The target is the cation transport regulator ChaB from Cyanobacteriota.

Target sequence: MAYENLEQLPQEVKELTSEGQKLFMTAFNASVSDGLSDEKAHDVAWNSVKNSFAQDAEGNWQFKAGMREHDTTTGTIPHS

Starting binder sequence: SKKLRKIMLINAFEELKERGADLTEIMEVAVKFLLDADEEEQEDVKELIKEQYPEEAEIIFEALLNTAEQIKEAKNN

Modelled complex:
Amino acid sequence: MAYENLEQLPQEVKELTSEGQKLFMTAFNASVSDGLSDEKAHDVAWNSVKNSFAQDAEGNWQFKAGMREHDTTTGTIPHS
Amino acid sequence: SKKLRKIMLINAFEELKERGADLTEIMEVAVKFLLDADEEEQEDVKELIKEQYPEEAEIIFEALLNTAEQIKEAKNN
């Protein structure tokens, strides 16, 4: 069952920024459209958000743009 | 065919733009295309996103590509 709007998202998802909520909904709906169960679609949606957003020290979700591995000075050692 | 896939992608983005579709609708179309896209097709998606979101396109595209990978991994379980 797909989400039709951001208001239908789970309470914990609403703590994300608007962009995070949109990504969650996108990932969930695309997963369901591709034939995944609602349970798997939920896991995919959270993994997508977690890969693209990180919580800062205050618990706020932020895009990883400033935390991407490609921005490290140790490019020869890709370990986080 | 790959040529047909590209035409369908371009047409889908044009329809979304004409309707004034929000980012979520654009992202869903993009993710579905990315599920079976090669590197050239991935660049096509990125360029189409950049036309509407020039400053955010790289971040949006990376998130969508990762989402497509997560969907494919979930299907293999």

All structures and binding outcomes described here are computed, and none has been measured.

## Trial 1: Positions 27, 63 and 71

The starting binder, our first incumbent, receives Met27→Gln + Ala63→Val + Ile71→Phe. Met27, on helix 2, touches target Leu23 and Thr26. On helix 4, Ala63 meets target Leu23, and Ile71 lies against target Ala30, Ser31 and Asp34.

Predicted affinity falls sharply. The binder can no longer be placed reliably, so there are no new contacts to interpret. Phenylalanine may be too bulky for position 71, but its effect is not isolated.

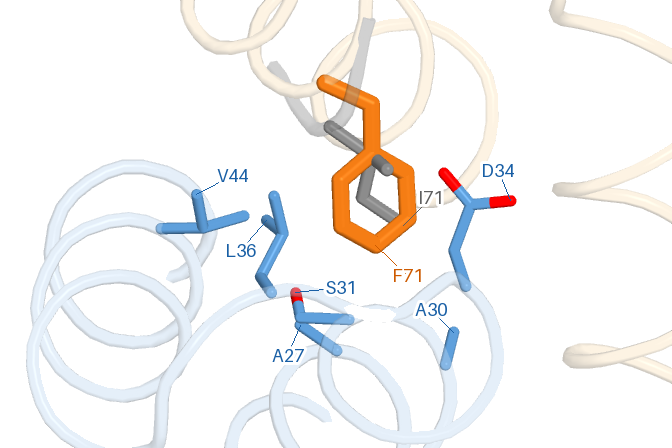
Binder Ile71→Phe near target Ala30, Ser31 and Asp34, with the old side chain gray, the new one orange and target residues blue. Only one of the repeated predictions is pictured each time, with dashes for its possible hydrogen bonds; the text follows the consensus of the predictions, so the two can differ.

## Trial 2: Positions 62 and 77

Next comes Glu62→Lys + Asn77→Glu. Glu62, on helix 4, has no lasting partner, while the terminal Asn77 makes a backbone hydrogen bond with target Lys40.

Predicted affinity is about unchanged, and the incumbent stays. Lys62 reaches target Met67, whereas Glu77 only grazes target Lys40. The two effects may cancel, or both may be minor.

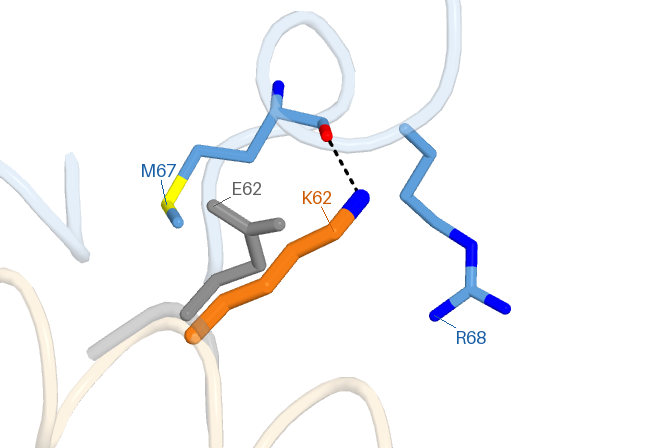
Binder Glu62→Lys beside target Met67 and Arg68.

## Trial 3: Two arginines and an isoleucine

The mutations are Met27→Arg + Ala74→Ile + Lys75→Arg. Met27 rests on target Leu23 and Thr26. Near the end of helix 4, Ala74 has a backbone hydrogen bond with target Lys40, and Lys75 lies along target Asp34 and Leu36, forming a salt bridge with the aspartate.

The result is a predicted loss. Arg27 pairs with target Glu19 but approaches target Lys22, which probably repels it. Arg75 keeps the salt bridge without the packing. Ile74 adds contacts with target Leu36, Lys40 and Val44, apparently too little to compensate.

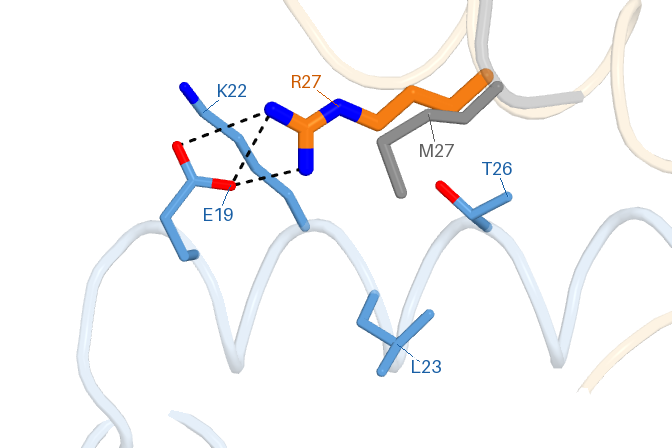
Binder Met27→Arg among target Glu19, Lys22, Leu23 and Thr26.

## Trial 4: The end of helix 4

In Gln70→Arg + Ile71→Val + Lys75→Leu, the outgoing glutamine touches target Asn47, the isoleucine covers target Ala30, Ser31 and Asp34, and the lysine pairs with that aspartate.

This is a far poorer predicted binder. Arg70 still meets target Asn47, but the shorter Val71 only skims the surface, and Leu75 keeps its packing without a salt bridge. A looser hold around target Asp34 is a likely cause.

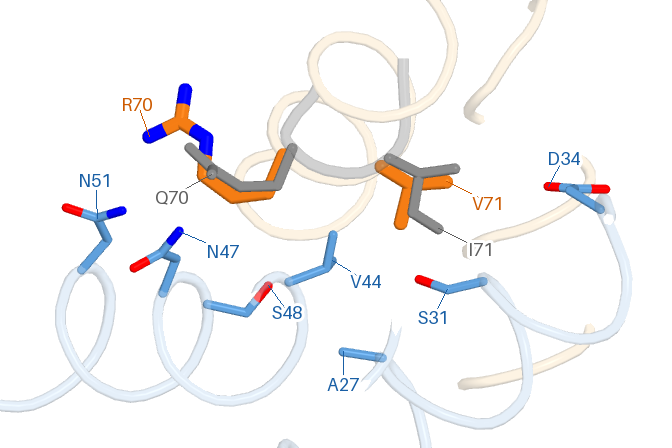
Binder Ile71→Val + Gln70→Arg with target Ser31, Asp34, Val44 and Asn47.

## Trial 5: Positions 27 and 62

Met27→Ile + Glu62→Asp replaces the methionine lying on target Leu23 and Thr26 and shortens an unpartnered acid.

Predicted affinity falls. Asp62 remains unengaged, while Ile27 meets target Glu19, Lys22 and Leu23, and binder Glu28 loses its contact with target Thr26 and its hydrogen bond to target Asn29. Helix 2 seems to shift, perhaps because branched isoleucine cannot follow methionine's flexible path.

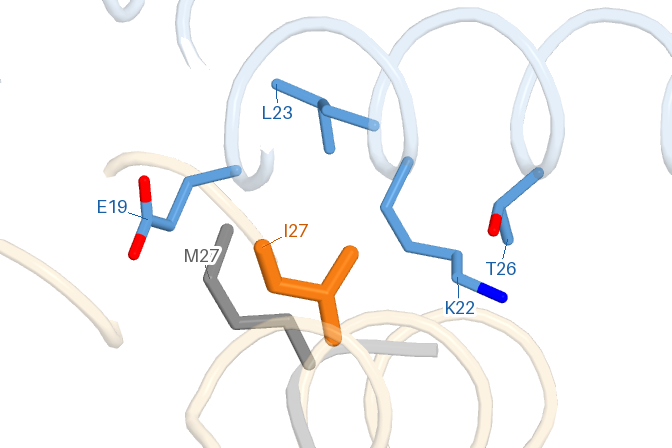
Binder Met27→Ile near target Glu19, Lys22, Leu23 and Thr26, with the old binder overlaid on the new pose.

## Trial 6: Positions 28, 32 and 63

This trial makes Glu28→His + Lys32→Tyr + Ala63→Ile. On helix 2, Glu28 and Lys32 hydrogen-bond to target Asn29 and Ser33 respectively; Ala63 touches target Leu23.

A large predicted loss follows. His28 meets target Asn29 without bonding, and Tyr32 hardly reaches target Ser33, although Ile63 adds target Ser52 and Phe63. The lost polar contacts may contribute, as may an awkward fit of the new side chains.

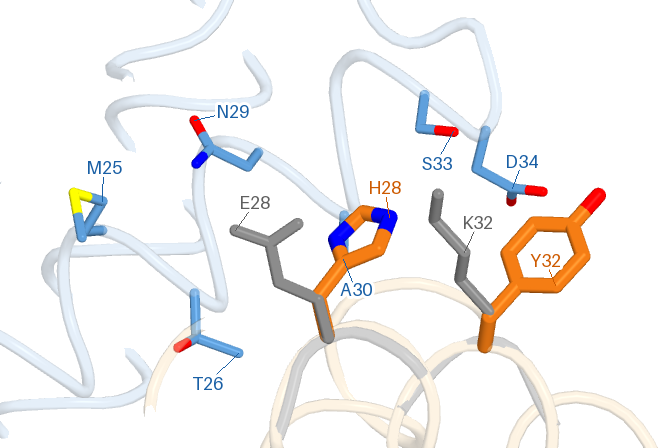
Binder Glu28→His + Lys32→Tyr facing target Thr26, Asn29 and Ser33.

## Trial 7: Two valines and a lysine

Ile59→Val + Gln70→Lys + Ile71→Val runs along helix 4, where the old residues touch target Phe63, target Asn47 and the patch around target Ala30, respectively.

The combination is predicted to destabilize the complex. Val59 keeps target Phe63 and adds target Met67, but Lys70 makes only glancing contact and Val71 retains just target Asp34. As in trial 4, valine looks too short for position 71.

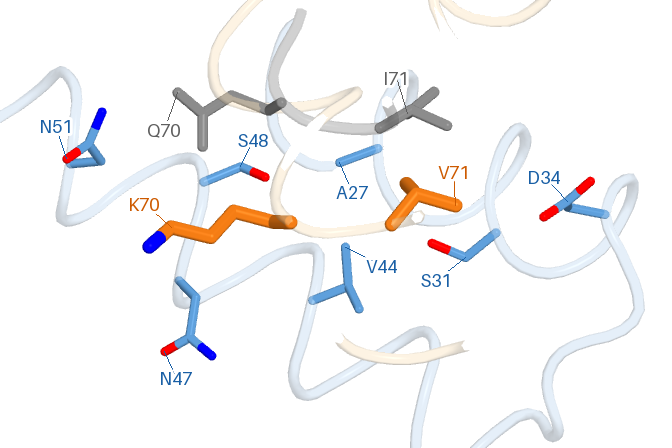
Binder Ile71→Val + Gln70→Lys near target Ser31, Asp34, Asn47 and Ser48.

## Trial 8: Two tyrosines and a threonine

With Met27→Thr + Lys32→Tyr + Ala74→Tyr, the contacts in play are methionine's packing against target Leu23 and Thr26, lysine's hydrogen bond to target Ser33, and alanine's backbone bond with target Lys40.

Predicted affinity falls steeply. Thr27 and Tyr74 hydrogen-bond to target Thr26 and Asn47 respectively, but Tyr32 finds no partner, and the backbone bonds with target Lys40 disappear. New hydrogen bonds must repay the cost of displacing water, and these may not offset what is lost.

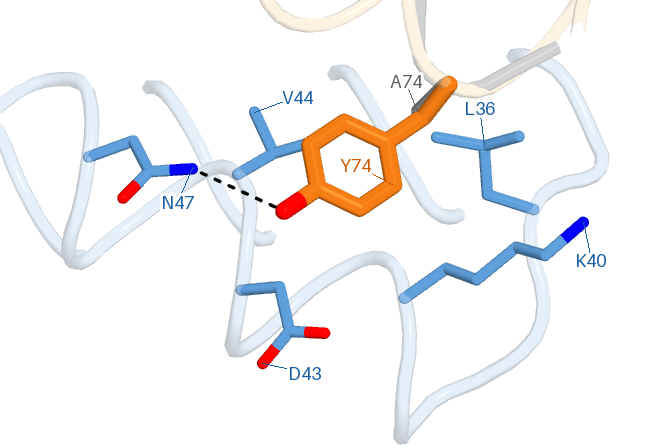
Binder Ala74→Tyr with target Lys40, Asp43, Val44 and Asn47.

## Trial 9: Positions 62 and 70

Glu62→Lys + Gln70→Asn revisits the unpartnered glutamate and shortens the amide that rests on target Asn47.

Predicted affinity rises, and this design becomes the incumbent. Asn70 hydrogen-bonds to target Ser48 and Asn51, Lys62 lies against target Met67, and binder Ile59 picks up target Arg68. Lys62 brought no net gain in trial 2, which suggests that the shorter amide's placement matters more, although neither mutation is tested alone.

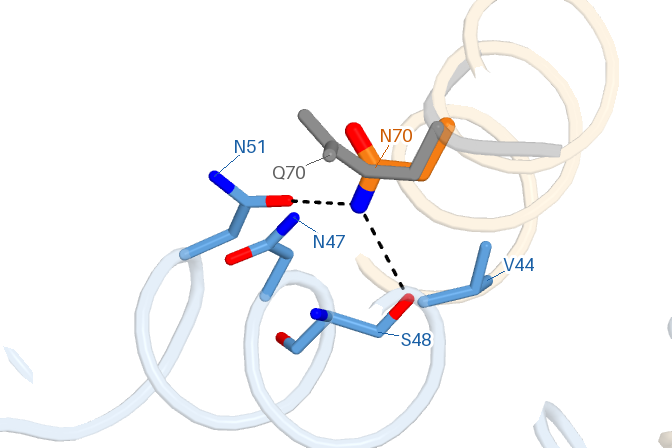
Binder Gln70→Asn beside target Asn47, Ser48 and Asn51.

## Trial 10: Three larger side chains

The new incumbent receives Val31→Leu + Asn66→His + Ile71→Phe. Val31, on helix 2, and Ile71 both touch target Ala30, while Asn66, on helix 4, meets target Asn51.

The predicted loss is large, and no dependable binding arrangement emerges. Both designs carrying Phe71 end this way, which points toward crowding there without proving it.

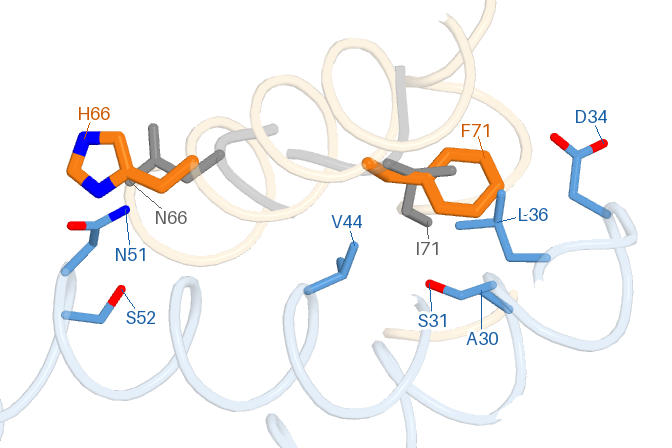
Binder Ile71→Phe + Asn66→His with target Ala30, Ser31, Asp34 and Asn51.

## Trial 11: Positions 36, 63 and 67

Here the mutations are Asp36→Thr + Ala63→Met + Thr67→Val. Asp36, on helix 2, has no regular partner, and Ala63 touches target Leu23. Thr67, on helix 4, sits against target Ala27 and hydrogen-bonds to target Ser48.

The predicted gain is large, and all three mutations pass into the incumbent. Met63 spans target Leu23 and Ser52, Val67 keeps target Ala27, and Thr36 stays unengaged. Flexible methionine plausibly fills space that alanine left open, while valine offers a wholly nonpolar side chain to the target's alanine. The gain comes despite losing the hydrogen bonds from binder positions 32 and 67.

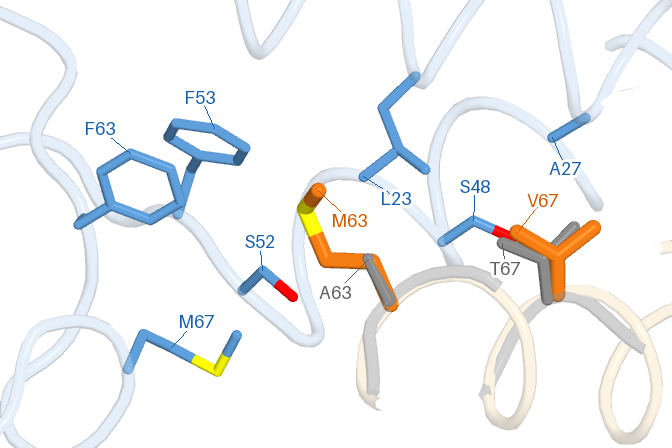
Binder Ala63→Met + Thr67→Val among target Leu23, Ala27, Ser48 and Ser52.

## Trial 12: Positions 28, 36 and 59

Glu28→Gln + Thr36→Val + Ile59→Leu alters the glutamate bonded to target Asn29, an unengaged threonine, and the isoleucine touching target Phe63, Met67 and Arg68.

Predicted affinity holds about level, so the incumbent remains. Gln28 preserves glutamate's contacts, suggesting that the charge is dispensable. Val36 finds no partner, and Leu59 gives up only target Arg68.

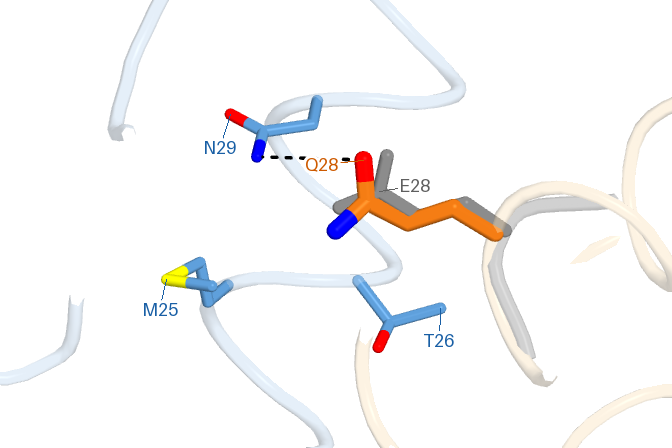
Binder Glu28→Gln next to target Met25, Thr26 and Asn29.

## Trial 13: Positions 70 and 74

In Asn70→Leu + Ala74→Asp, the outgoing asparagine bonds to target Ser48 and Asn51, while the alanine now only brushes target Leu36, Lys40 and Val44.

The pair is predicted to destabilize the complex greatly. Leu70 touches target Asn47 and Ser48 but has no side-chain group for hydrogen bonding, and Asp74 meets target Lys40 without a salt bridge. Covering polar groups while leaving them unbonded is probably costly.

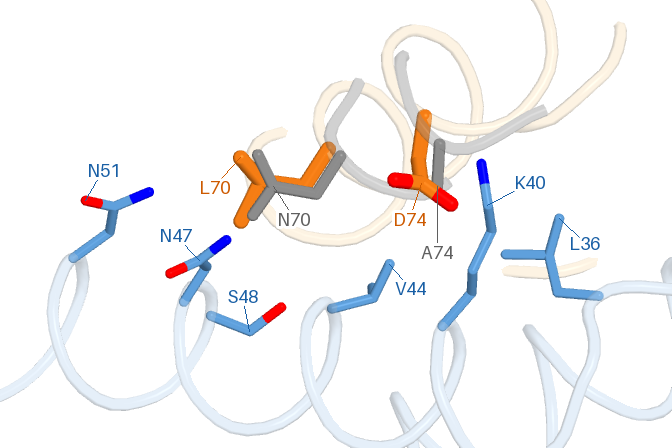
Binder Asn70→Leu + Ala74→Asp with target Lys40, Asn47, Ser48 and Asn51.

## Trial 14: Small polar side chains

Thr24→Asp + Asn66→Ser + Asn70→Thr changes a helix 2 contact with target Met25, along with both asparagines facing target Asn51.

The variant is a poorer predicted binder. Asp24 adds target Lys22, and Ser66 and Thr70 each hydrogen-bond to target Asn51, but the bond to target Ser48 is gone. Threonine seems unable to bridge those neighbours as asparagine does.

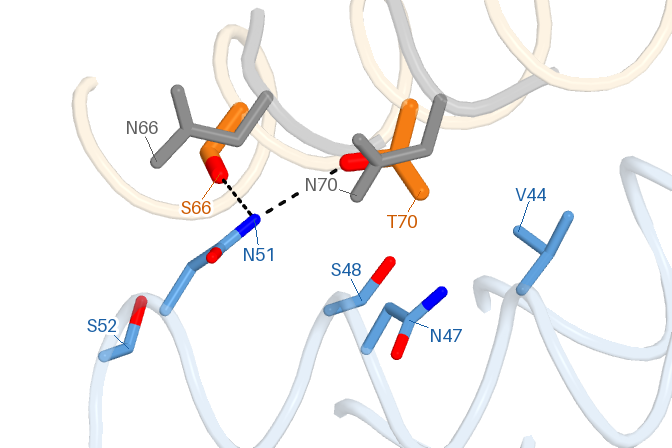
Binder Asn70→Thr + Asn66→Ser near target Val44, Ser48 and Asn51.

## Trial 15: Positions 24 and 59

Thr24→Val + Ile59→Leu replaces the threonine against target Met25 and the isoleucine against target Phe63, Met67 and Arg68.

There is no clear predicted gain or loss, and neither mutation is kept. Val24 touches target Lys22 and Met25, while Leu59 again lets go of target Arg68. Both sites appear to tolerate replacements of similar size.

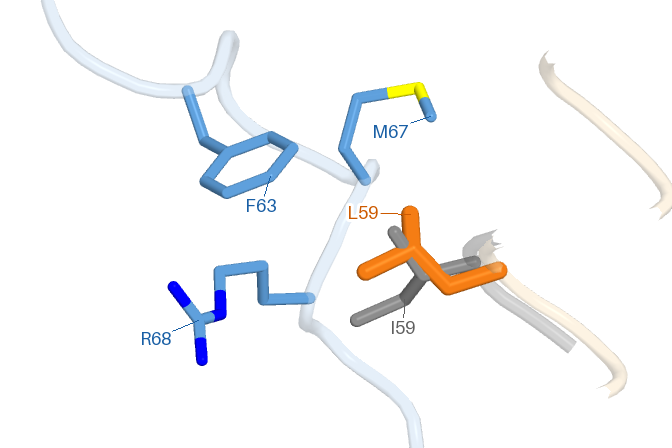
Binder Ile59→Leu beside target Phe63, Met67 and Arg68.

## Trial 16: Positions 31, 70 and 75

The incumbent takes Val31→Ile + Asn70→Tyr + Lys75→Arg. Val31 touches target Ala30, and Asn70 bridges target Ser48 and Asn51. Lys75 lies along target Leu36 and Asp34, engaging the latter's charge and backbone.

Predicted affinity falls. Ile31 keeps its contact, but Tyr70 spreads over the target without hydrogen bonds, and Arg75 retains only the salt bridge. Extra surface and matching charge seem not to replace well-aligned bonds.

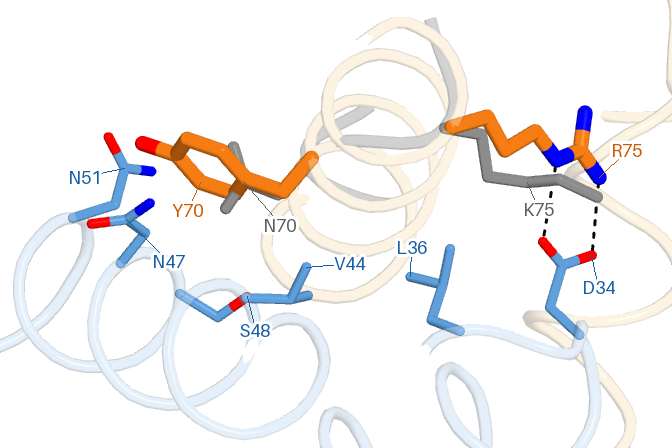
Binder Asn70→Tyr + Lys75→Arg with target Asp34, Leu36, Ser48 and Asn51.

## Trial 17: A tyrosine and two glutamines

Thr24→Tyr + Asn66→Gln + Asn70→Gln enlarges the residue on target Met25 and lengthens both amides beside target Asn51.

The outcome is a predicted loss. Tyr24 extends to target Leu6 and Lys22, Gln66 bonds to target Ser52, and Gln70 turns back to target Asn47. Consistent with trial 9, glutamine may be too long to bridge target Ser48 and Asn51.

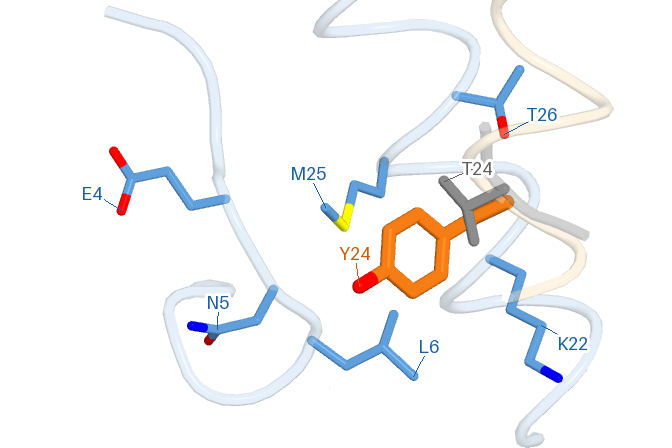
Binder Thr24→Tyr near target Leu6, Lys22 and Met25.

## Trial 18: Along helix 2

Glu28→Gln + Val31→Thr + Leu35→Ile changes successive turns of the helix, facing target Asn29, Ala30 and Asp34 respectively.

Predicted affinity scarcely moves, leaving the incumbent in place. Thr31 and Ile35 keep the old partners, while Gln28 touches only target Thr26. The hydrogen bond to target Asn29 therefore looks inessential, and is unlikely to explain earlier losses alone.

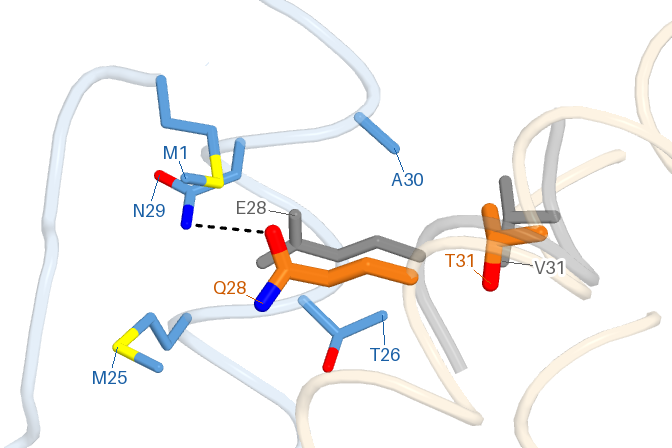
Binder Glu28→Gln + Val31→Thr facing target Thr26, Asn29 and Ala30.

## Trial 19: Positions 66, 70 and 74

Asn66→Tyr + Asn70→Asp + Ala74→Arg replaces both asparagines at target Asn51 and the alanine lying loosely near target Lys40 and Val44.

This design is a poorer predicted binder. Tyr66 rests on target Ser48 and Asn51, and Arg74 forms a salt bridge with target Asp43, but Asp70 merely touches target Val44. Aspartate resembles asparagine in shape yet lacks its side-chain hydrogen-bond donor, which may explain the missing bonds.

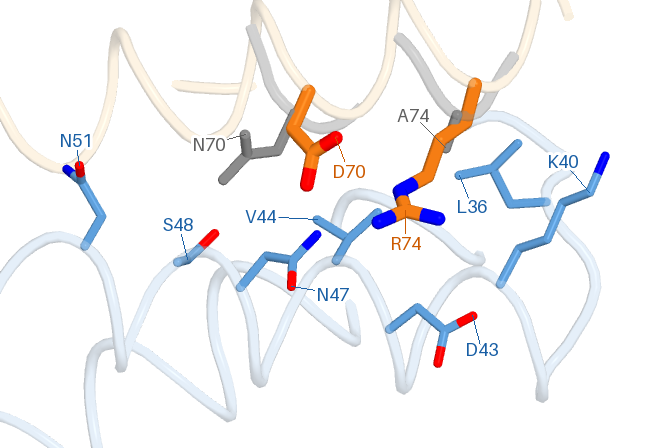
Binder Ala74→Arg + Asn70→Asp with target Asp43, Val44, Ser48 and Asn51.

## What ChaB wants from a binder

The best design is the incumbent from trial 11, a far better predicted binder than the start, with a confidently modelled interface. It carries Asp36→Thr + Glu62→Lys + Ala63→Met + Thr67→Val + Gln70→Asn.

Final binder sequence: SKKLRKIMLINAFEELKERGADLTEIMEVAVKFLLTADEEEQEDVKELIKEQYPEEAEIIFKMLLNVAENIKEAKNN

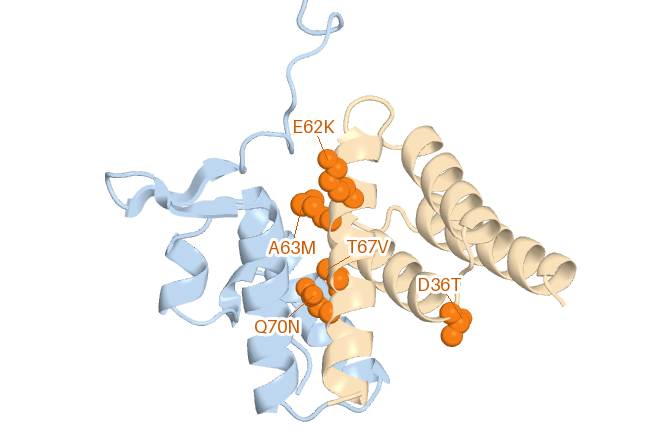
The final complex, with the target pale blue, the binder pale orange and side chains that differ from the start as orange spheres.

The predictions favor close nonpolar packing with precisely placed polar groups, though every preference is inferred from mutations made in combination. On binder helix 4, they favor flexible Met63 against target Leu23, compact Val67 against target Ala27, and Ile71 over target Ala30 and Ser31. Asn70 supplies a short amide to bridge target Ser48 and Asn51, and Lys75 offers both charge and packing to target Asp34. Ile59 and Lys62 cover the region around target Met67.

On binder helix 2, the predictions favor keeping Met27 against target Lys22 and Thr26. Binder positions 24, 28, 31 and 35, like 59, accept some replacements of similar size.

The changes to avoid are those that repeatedly accompany predicted losses: phenylalanine or valine at binder position 71, tyrosine at 32, larger residues at 74, and replacement of Met27, Asn66, Asn70 or Lys75. An added salt bridge or aromatic contact is not predicted to make up for disturbing this fit.